Substitutions in a nanobody directed at a Pseudomonas DUF6124 protein

The target was a DUF6124 family protein, or possibly one domain of it, from an unclassified Pseudomonas. The site was almost entirely helical, mixing hydrophobic side chains with polar and charged ones.

Target sequence: MKTQVNDDLPTSVFNVRPDLSSEEALVNASELLASASAMANEQAFSSSGSQRLQTFGLAQLIESAHLLVNKKRGQI

Starting binder, a 122-residue nanobody: QVQLVESGGGSVQPGGSLRLSCVVSGYTSSDYIVGWFRQVPGKGLEWVSGIDTDDDDTYYADSVKGRFTISQDNAKNTVYLQMNSLKPEDTAMYYCAAKDLEDPTGFTFDYWGKGTQVTVSS

Co-folded model of the target and the binder:
Amino acid sequence: MKTQVNDDLPTSVFNVRPDLSSEEALVNASELLASASAMANEQAFSSSGSQRLQTFGLAQLIESAHLLVNKKRGQI
Amino acid sequence: QVQLVESGGGSVQPGGSLRLSCVVSGYTSSDYIVGWFRQVPGKGLEWVSGIDTDDDDTYYADSVKGRFTISQDNAKNTVYLQMNSLKPEDTAMYYCAAKDLEDPTGFTFDYWGKGTQVTVSS
């Protein structure tokens, strides 16, 4: 019998476990967003021109998502 | 203290134009970014356009390039967003925001307006 590797896997392309709880998912998402926010801010300060402005906007979007994830964590 | 006040929102038909204004007061920094985020209710926030008030460097999201133009009048402490060829997908609440580039400790835009609604519909 052929295993349907792409069809039988309940996980996403990013290898997210199907039994991951909502709390575990939110904690991990918060940590990823915090790390991404700090990286984007560093890149923005080392950039120039239009790319610098773009990167400051990116950092804002990441931090906004980080705050929203943390708000949801407080509700669960 | 720093305040940002948006104006110029309203309703227009597709293909119409609007000009948003953002008046910045109380700012003591000589180098800051002012720009526009937009949000459709229940959707994500989008970084639309920004300008560096010191050197006039600009940014535009791909979705608005060629249609929107950001500019400033430093004598009036005002940033403008000229929005031409408006589409229904431009319908959103538009927020003016400012980032102090002399403060290296923050990750985010420090100051936000209350927003001005733009509605594009037939």

All structures and effects described here came from computation rather than experiment. Residues are numbered sequentially along each chain, not by an antibody scheme.

At the start, the binder's CDR3 loop lay against target Asn41, Phe56, Gln60 and Glu63, while CDR2 met the stretch from Gly49 to Gln54. Framework residues Phe37, Leu45, Trp47 and Trp112 together covered target Leu53, Gly57, Gln60 and Leu61. Each design was compared with the parent sequence, meaning the best one so far. Below, substituted residues always belong to the binder, and the partners they touch belong to the target.

The first design changed isoleucine 33 to valine in CDR1 and phenylalanine 107 to arginine in CDR3. Ile33 had packed on Leu53 and Phe56, and Phe107 on Asn41. The predicted verdict was a gain, and this became the parent sequence. Val33 kept both partners, while Arg107 lay along Ser37, Ala38 and Asn41 and hydrogen-bonded to the Ala34 backbone. The binder's Pro104 also gained contacts with Asn41 and Phe45. Arginine's long, polar reach probably suited this surface, although it was not tested alone.

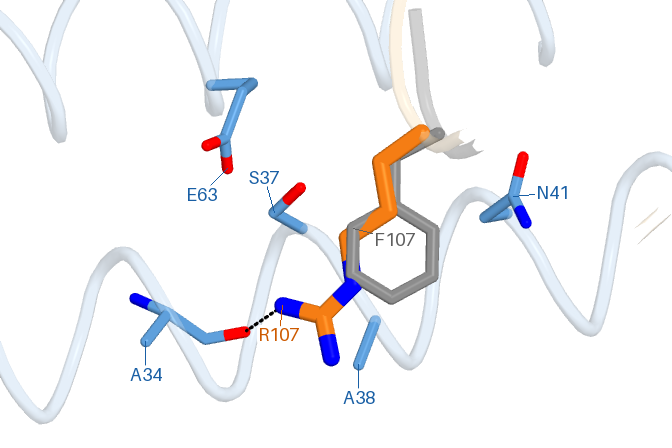
Phenylalanine 107 to arginine near Ala34, Ser37, Ala38, Asn41 and Glu63, with the old side chain gray, the new one orange and target residues blue. In every panel, a dashed line is a polar contact in that particular model; some don't hold up in repeat predictions, and the text doesn't count them.

Next came isoleucine 51 to proline in CDR2 and phenylalanine 109 to glycine in CDR3. Ile51 had only grazed Leu53, whereas Phe109 packed on Phe56 and Gln60 and hydrogen-bonded to Gln60 through its backbone. Predicted binding went down sharply, and no reliable complex emerged. Removing the ring may have left a cavity, and proline may have distorted its strand.

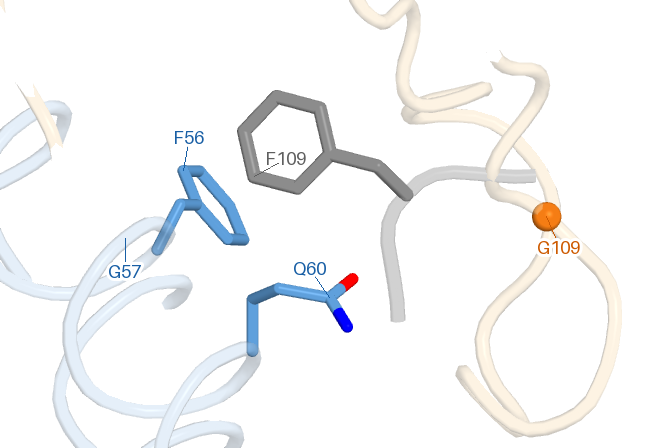
Phenylalanine 109 to glycine, overlaid on the parent pose near Phe56, Gly57 and Gln60.

Another design combined isoleucine 51 to leucine with aspartate 103 to threonine in CDR3. The old residues had brushed Leu53 and Phe45, respectively. With these included, the binder was expected to track the parent sequence closely, and they were not kept. Leu51 still brushed Leu53, Thr103 had no steady partner, and the binder's Pro104 lost its hydrogen bond to Asn41. Both positions seemed peripheral.

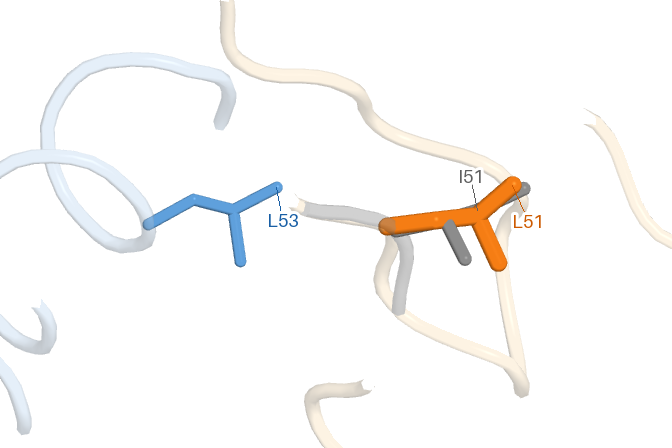
Isoleucine 51 to leucine beside Leu53.

CDR3 was then altered by proline 104 to serine, arginine 107 to alanine, threonine 108 to valine and phenylalanine 109 to tyrosine. Between them, the old residues had touched Ala34, Ser37, Ala38, Asn41, Phe45, Phe56, Gln60 and Glu63. The modelled grip loosened greatly. Val108 and Tyr109 preserved their contacts, but Ser104 disengaged, and Ala107 gave up Ala34, Ser37 and Ala38, touching Asn41 and Phe56. The binder's Trp47 and Thr58 also lost hydrogen bonds, suggesting that the disturbance spread beyond the loop.

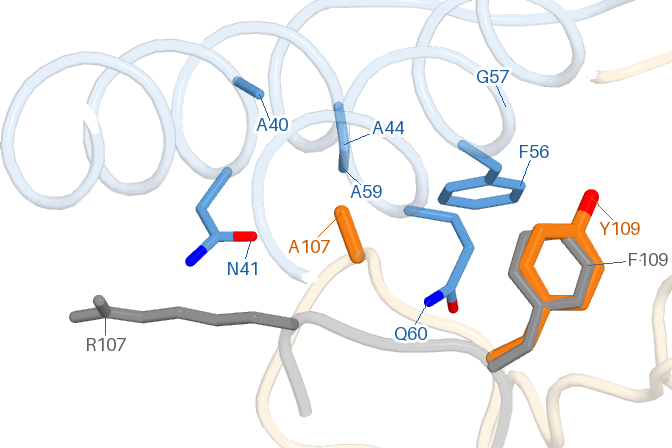
Arginine 107 to alanine and phenylalanine 109 to tyrosine near Asn41, Phe56 and Gln60, with the old binder overlaid on the new pose.

The following design changed tyrosine 59 to phenylalanine in CDR2, with leucine 101 to histidine, arginine 107 to lysine and phenylalanine 109 to histidine. Tyr59 had rested on Leu53 and Gln54, Leu101 and Phe109 on Phe56, and Arg107 along Ala34 to Asn41. The computed verdict was a large loss, with no dependable pose. Polar histidines were plausibly poor partners for Phe56, and lysine offers fewer hydrogen-bond donors than arginine.

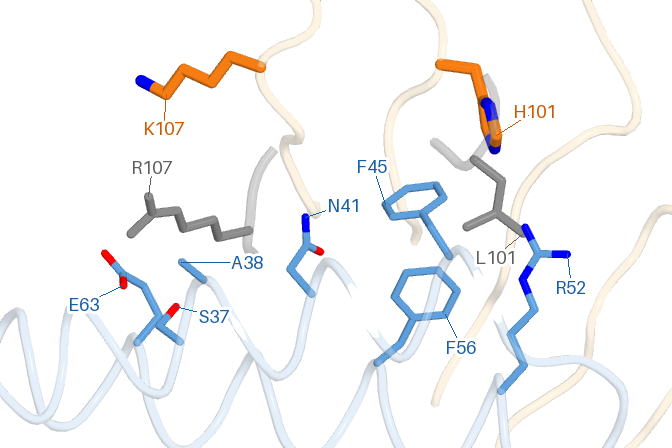
Arginine 107 to lysine and leucine 101 to histidine, overlaid on the parent pose near Asn41, Phe45, Phe56 and Glu63.

Leucine 101 to valine, proline 104 to aspartate, arginine 107 to serine and phenylalanine 109 to histidine came together next. The old residues had covered Phe45, Phe56, Gln60 and the turns from Ala34 to Asn41. Predicted binding fell steeply, and the binder could not be placed with confidence. Shorter or more polar side chains probably weakened several contacts at once.

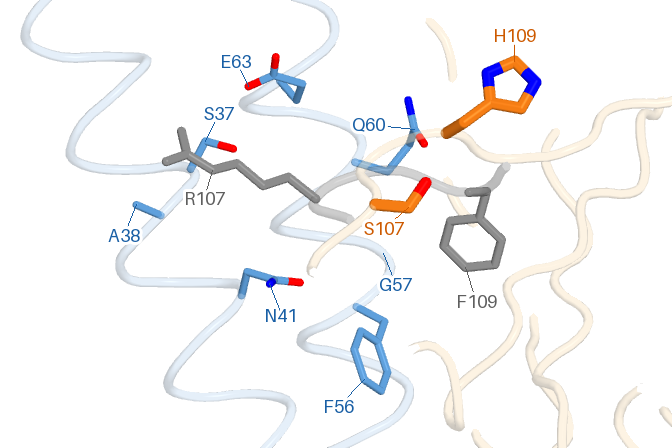
Arginine 107 to serine and phenylalanine 109 to histidine, overlaid on the parent pose near Asn41, Phe56, Gln60 and Glu63.

The next design carried proline 104 to arginine and glycine 106 to arginine. Both old residues had hydrogen-bonded to Asn41 through their backbones, and Pro104 also packed on Phe45. This binder was expected to outbind the parent sequence, and replaced it. The arginines kept those contacts, while the binder's Arg107 gained a salt bridge with Glu63. The benefit may therefore have been indirect, through a better-seated loop.

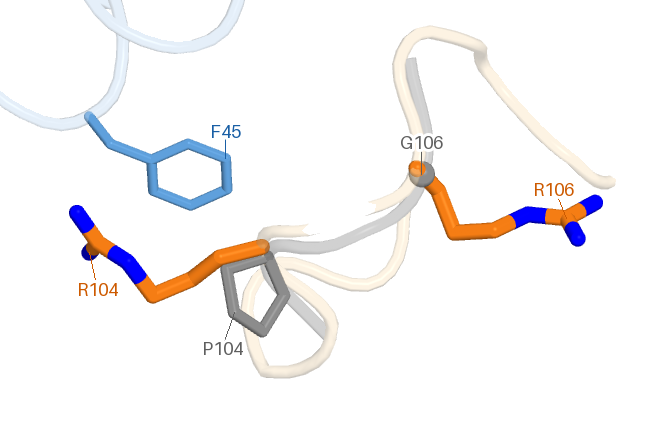
Proline 104 to arginine and glycine 106 to arginine, with Phe45.

The binder was then altered by leucine 101 to valine and arginine 107 to phenylalanine. Leu101 now spanned Phe45 and Phe56, and Arg107 bonded to Ala34, Ser37 and Glu63. The predicted grip loosened. Val101 reached only Phe56, while Phe107 covered much the same surface as arginine without its hydrogen bonds or salt bridge. Either loss could have contributed.

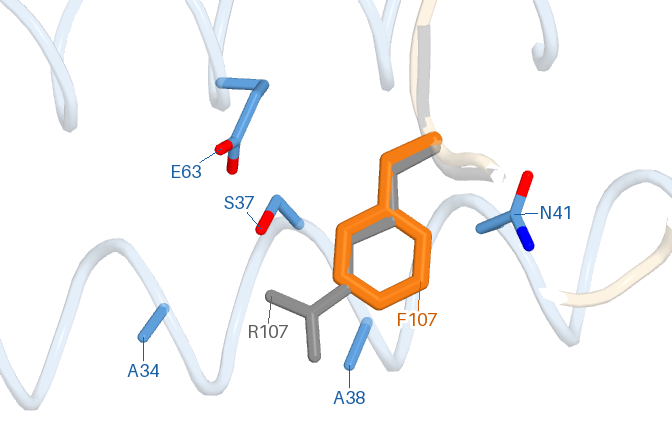
Arginine 107 to phenylalanine near Ala34, Ser37, Ala38, Asn41 and Glu63.

Threonine 58 to phenylalanine in CDR2 was paired with threonine 108 to glutamate. Thr58 had made a backbone hydrogen bond to Ser50, and Thr108 had packed on Gln60 and Glu63. The computed verdict was neutral, and the parent sequence stayed. All these contacts survived, as might be expected where backbone bonding and general packing depend little on the side chain.

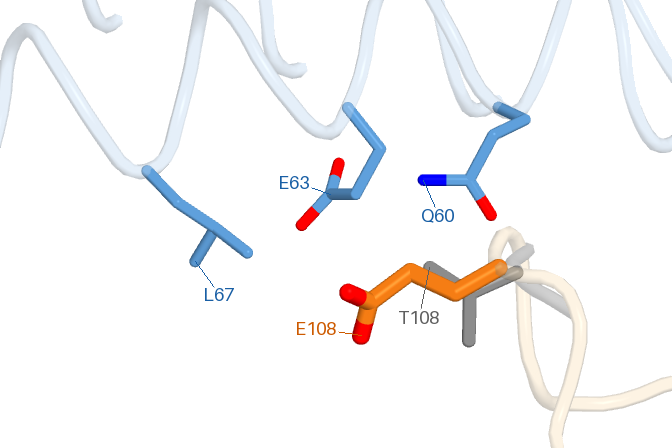
Threonine 108 to glutamate near Gln60, Glu63 and Leu67.

Another design combined tyrosine 59 to arginine, lysine 99 to phenylalanine, leucine 101 to tryptophan and phenylalanine 109 to tyrosine. Tyr59 had touched Leu53 and Gln54, Lys99 and Leu101 both Phe45 and Phe56, and Phe109 Phe56 and Gln60. Predicted binding dropped sharply, leaving no trustworthy pose. Enlarging three side chains around Phe56 may have overcrowded it.

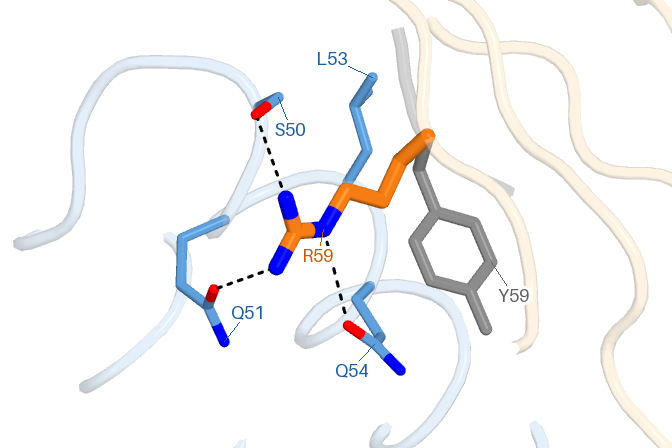
Tyrosine 59 to arginine near Ser50, Gln51, Leu53 and Gln54.

Leucine 101 to valine was next joined by arginine 104 to tyrosine. Both old residues had leaned on Phe45, with Leu101 also meeting Phe56 and Arg104 bonding to Asn41. This binder was expected to underperform the parent sequence. Tyr104 reproduced the arginine's contacts, but Val101 again fell short of Phe45, making the shorter side chain the likelier cause.

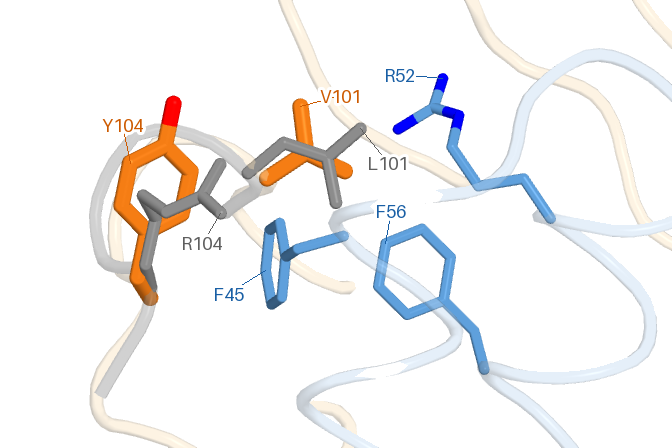
Leucine 101 to valine and arginine 104 to tyrosine near Phe45, Arg52 and Phe56.

The binder was then altered by aspartate 52 to tyrosine in CDR2 and leucine 101 to serine. Asp52 had formed a salt bridge with the target's Arg52, and Leu101 had bridged Phe45 and Phe56. The modelled grip became far looser, with no reliable placement. Losing a charge pair and a hydrophobic contact together was probably too costly.

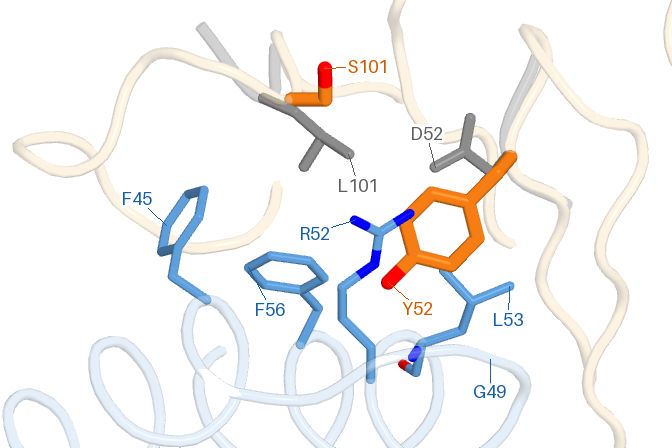
Aspartate 52 to tyrosine and leucine 101 to serine, overlaid on the parent pose near Phe45, Arg52 and Phe56.

The following design changed glycine 50 to asparagine, aspartate 52 to glycine, arginine 104 to serine and arginine 107 to leucine. Gly50 had skimmed Leu53, Arg104 had met Asn41 and Phe45, and Asp52 and Arg107 had paired with Arg52 and Glu63. The predicted verdict was a heavy loss, without a credible complex. Neither salt bridge could form with these side chains, which may explain much of it.

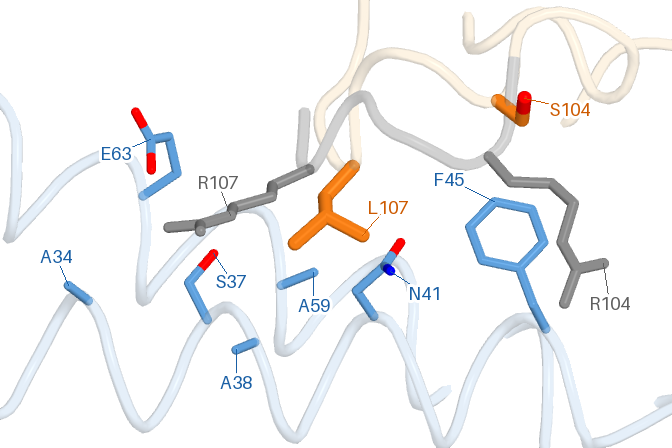
Arginine 107 to leucine and arginine 104 to serine near Ser37, Asn41, Phe45 and Glu63.

Arginine 104 to proline and arginine 107 to phenylalanine restored two starting residues. Arg104 had engaged Asn41 and Phe45, and Arg107 had reached from Ala34 to Glu63. Computed binding went down. Pro104 kept its partners, but Phe107 touched only Ala38 and Asn41, and the binder's Thr108 left Gln60. This again suggested that the polar bonds of Arg107 mattered.

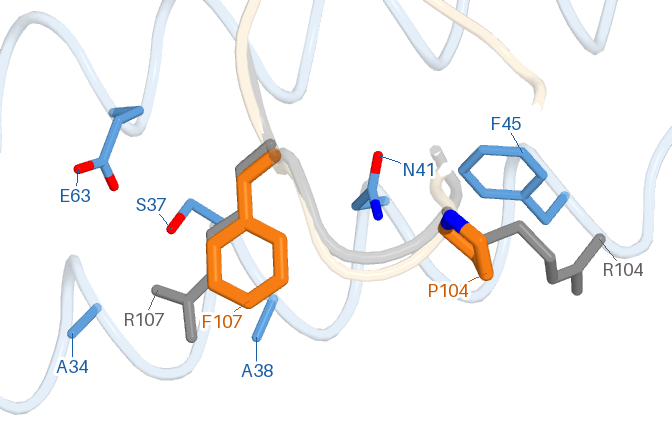
Arginine 107 to phenylalanine and arginine 104 to proline near Ala34, Ser37, Asn41, Phe45 and Glu63.

Next came leucine 101 to phenylalanine and phenylalanine 109 to aspartate. Both old residues had packed on Phe56, Leu101 also on Phe45 and Phe109 also on Gln60. The binder was expected to fall far below the parent sequence. Its pose shifted: Asp109 found no lasting partner, and Phe101 met Ala44, Phe45 and Arg52 but not Phe56. A charge in place of the ring at 109 likely unseated the loop.

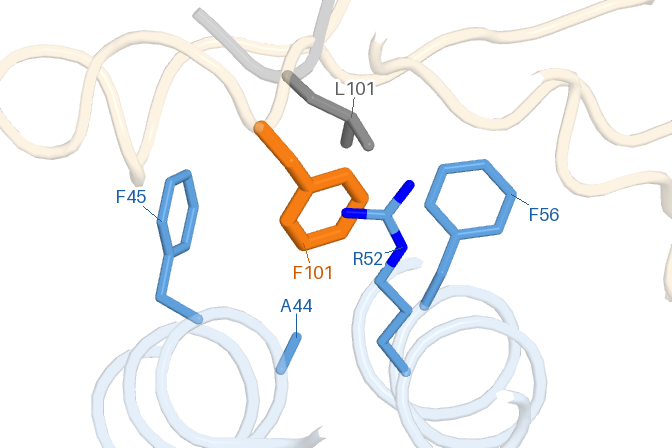
Leucine 101 to phenylalanine near Ala44, Phe45, Arg52 and Phe56.

The binder was then altered by threonine 58 to phenylalanine, tyrosine 59 to glycine, leucine 101 to phenylalanine and threonine 108 to glutamate. The old residues had touched Ser50, Leu53 and Gln54 from CDR2, and Phe45, Phe56, Gln60 and Glu63 from CDR3. The predicted grip tightened, and this became the parent sequence. Phe101 packed on both Phe45 and Phe56, and the binder's Phe37 gained Gly57. However, Phe58 and Gly59 only skimmed the target, and Glu108 sat near the like charge of Glu63. Since the substitutions at 58 and 108 had been neutral together, the gain probably came from aromatic packing at 101, the removal of Tyr59, or both.

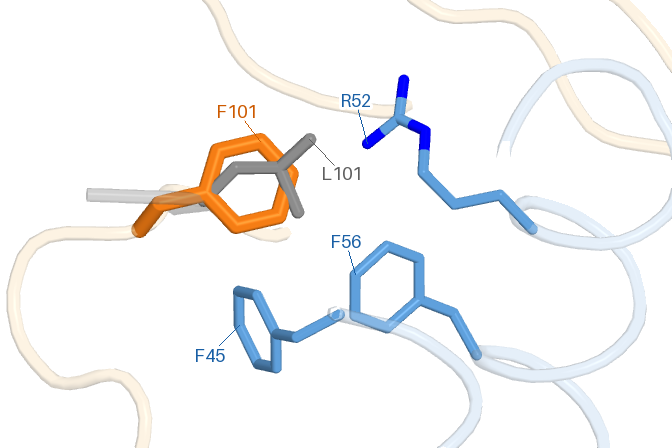
Leucine 101 to phenylalanine near Phe45, Arg52 and Phe56.

Aspartate 57 to glycine in CDR2 was paired with phenylalanine 101 to isoleucine. Asp57 had packed on Gly49, and Phe101 on Phe45 and Phe56. The computed verdict was a loss. Ile101 still touched both rings, but Gly57 left the target's Gly49, and the binder's Asp52 lost its salt bridge. A slacker CDR2 or the smaller surface of isoleucine could have been responsible.

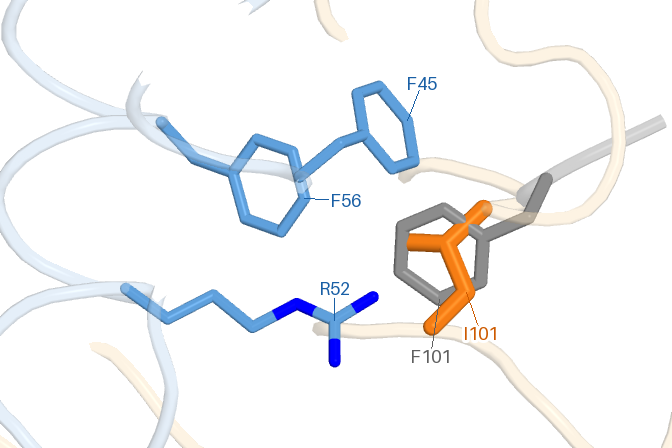
Phenylalanine 101 to isoleucine near Phe45, Arg52 and Phe56.

Another design changed glycine 50 to arginine and isoleucine 51 to valine, where both old residues had only brushed Leu53. Predicted binding went down greatly, and no convincing pose remained. Such light contacts did not explain the drop, though there may have been no room for arginine at 50.

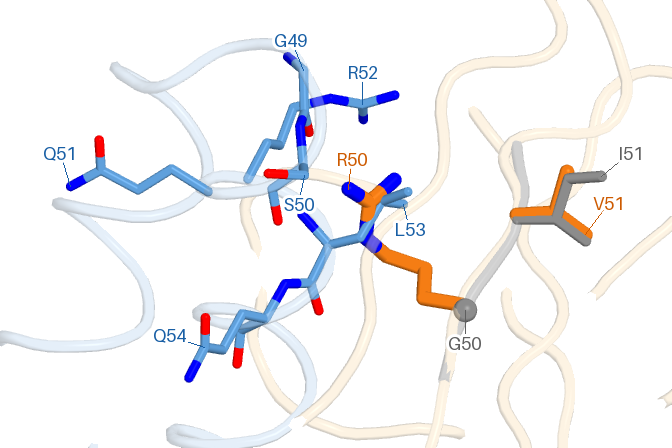
Glycine 50 to arginine and isoleucine 51 to valine, overlaid on the parent pose near Gly49 to Gln54.

The best design overall carried Val33, Phe58, Gly59, Phe101, Arg104, Arg106, Arg107 and Glu108. It was predicted to bind far better than the starting nanobody, with a confidently modelled interface.

Final sequence: QVQLVESGGGSVQPGGSLRLSCVVSGYTSSDYVVGWFRQVPGKGLEWVSGIDTDDDDFGYADSVKGRFTISQDNAKNTVYLQMNSLKPEDTAMYYCAAKDFEDRTRREFDYWGKGTQVTVSS

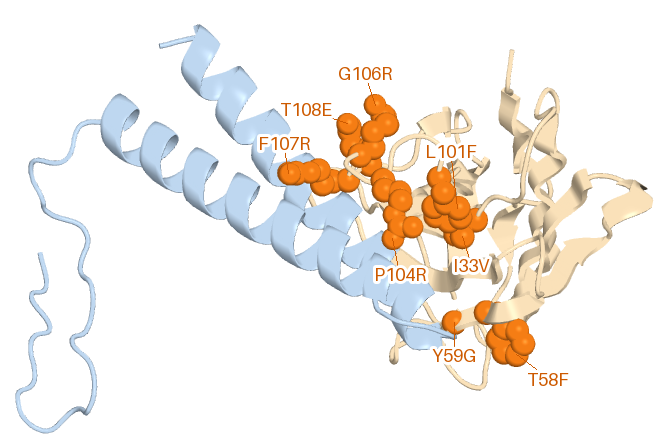
The final complex, with the target pale blue, the binder pale orange and side chains that differ from the start as orange spheres.

The predictions favored a binder that covered target Phe45 and Phe56 with hydrophobic side chains and made a salt bridge on either side. Phenylalanine at binder position 101 spanned both rings, while phenylalanine at 109 held Phe56 and Gln60. Arginine suited 107, bonding to target Ser37 and Glu63, and aspartate suited 52, opposite the target's Arg52. Every design that replaced Phe109, Arg107 or Asp52 fared worse, although always alongside other substitutions. The binder's Val33, Lys99 and unchanged framework residues completed the packing on target Leu53, Phe56, Gly57, Gln60 and Leu61.

Binder positions 58 and 108 appeared tolerant, and proline, arginine and tyrosine at 104 all kept the backbone bond to target Asn41. The predictions argued against short or polar residues at 101, added bulk at 50, enlarging several residues around target Phe56 at once, and giving up either salt bridge.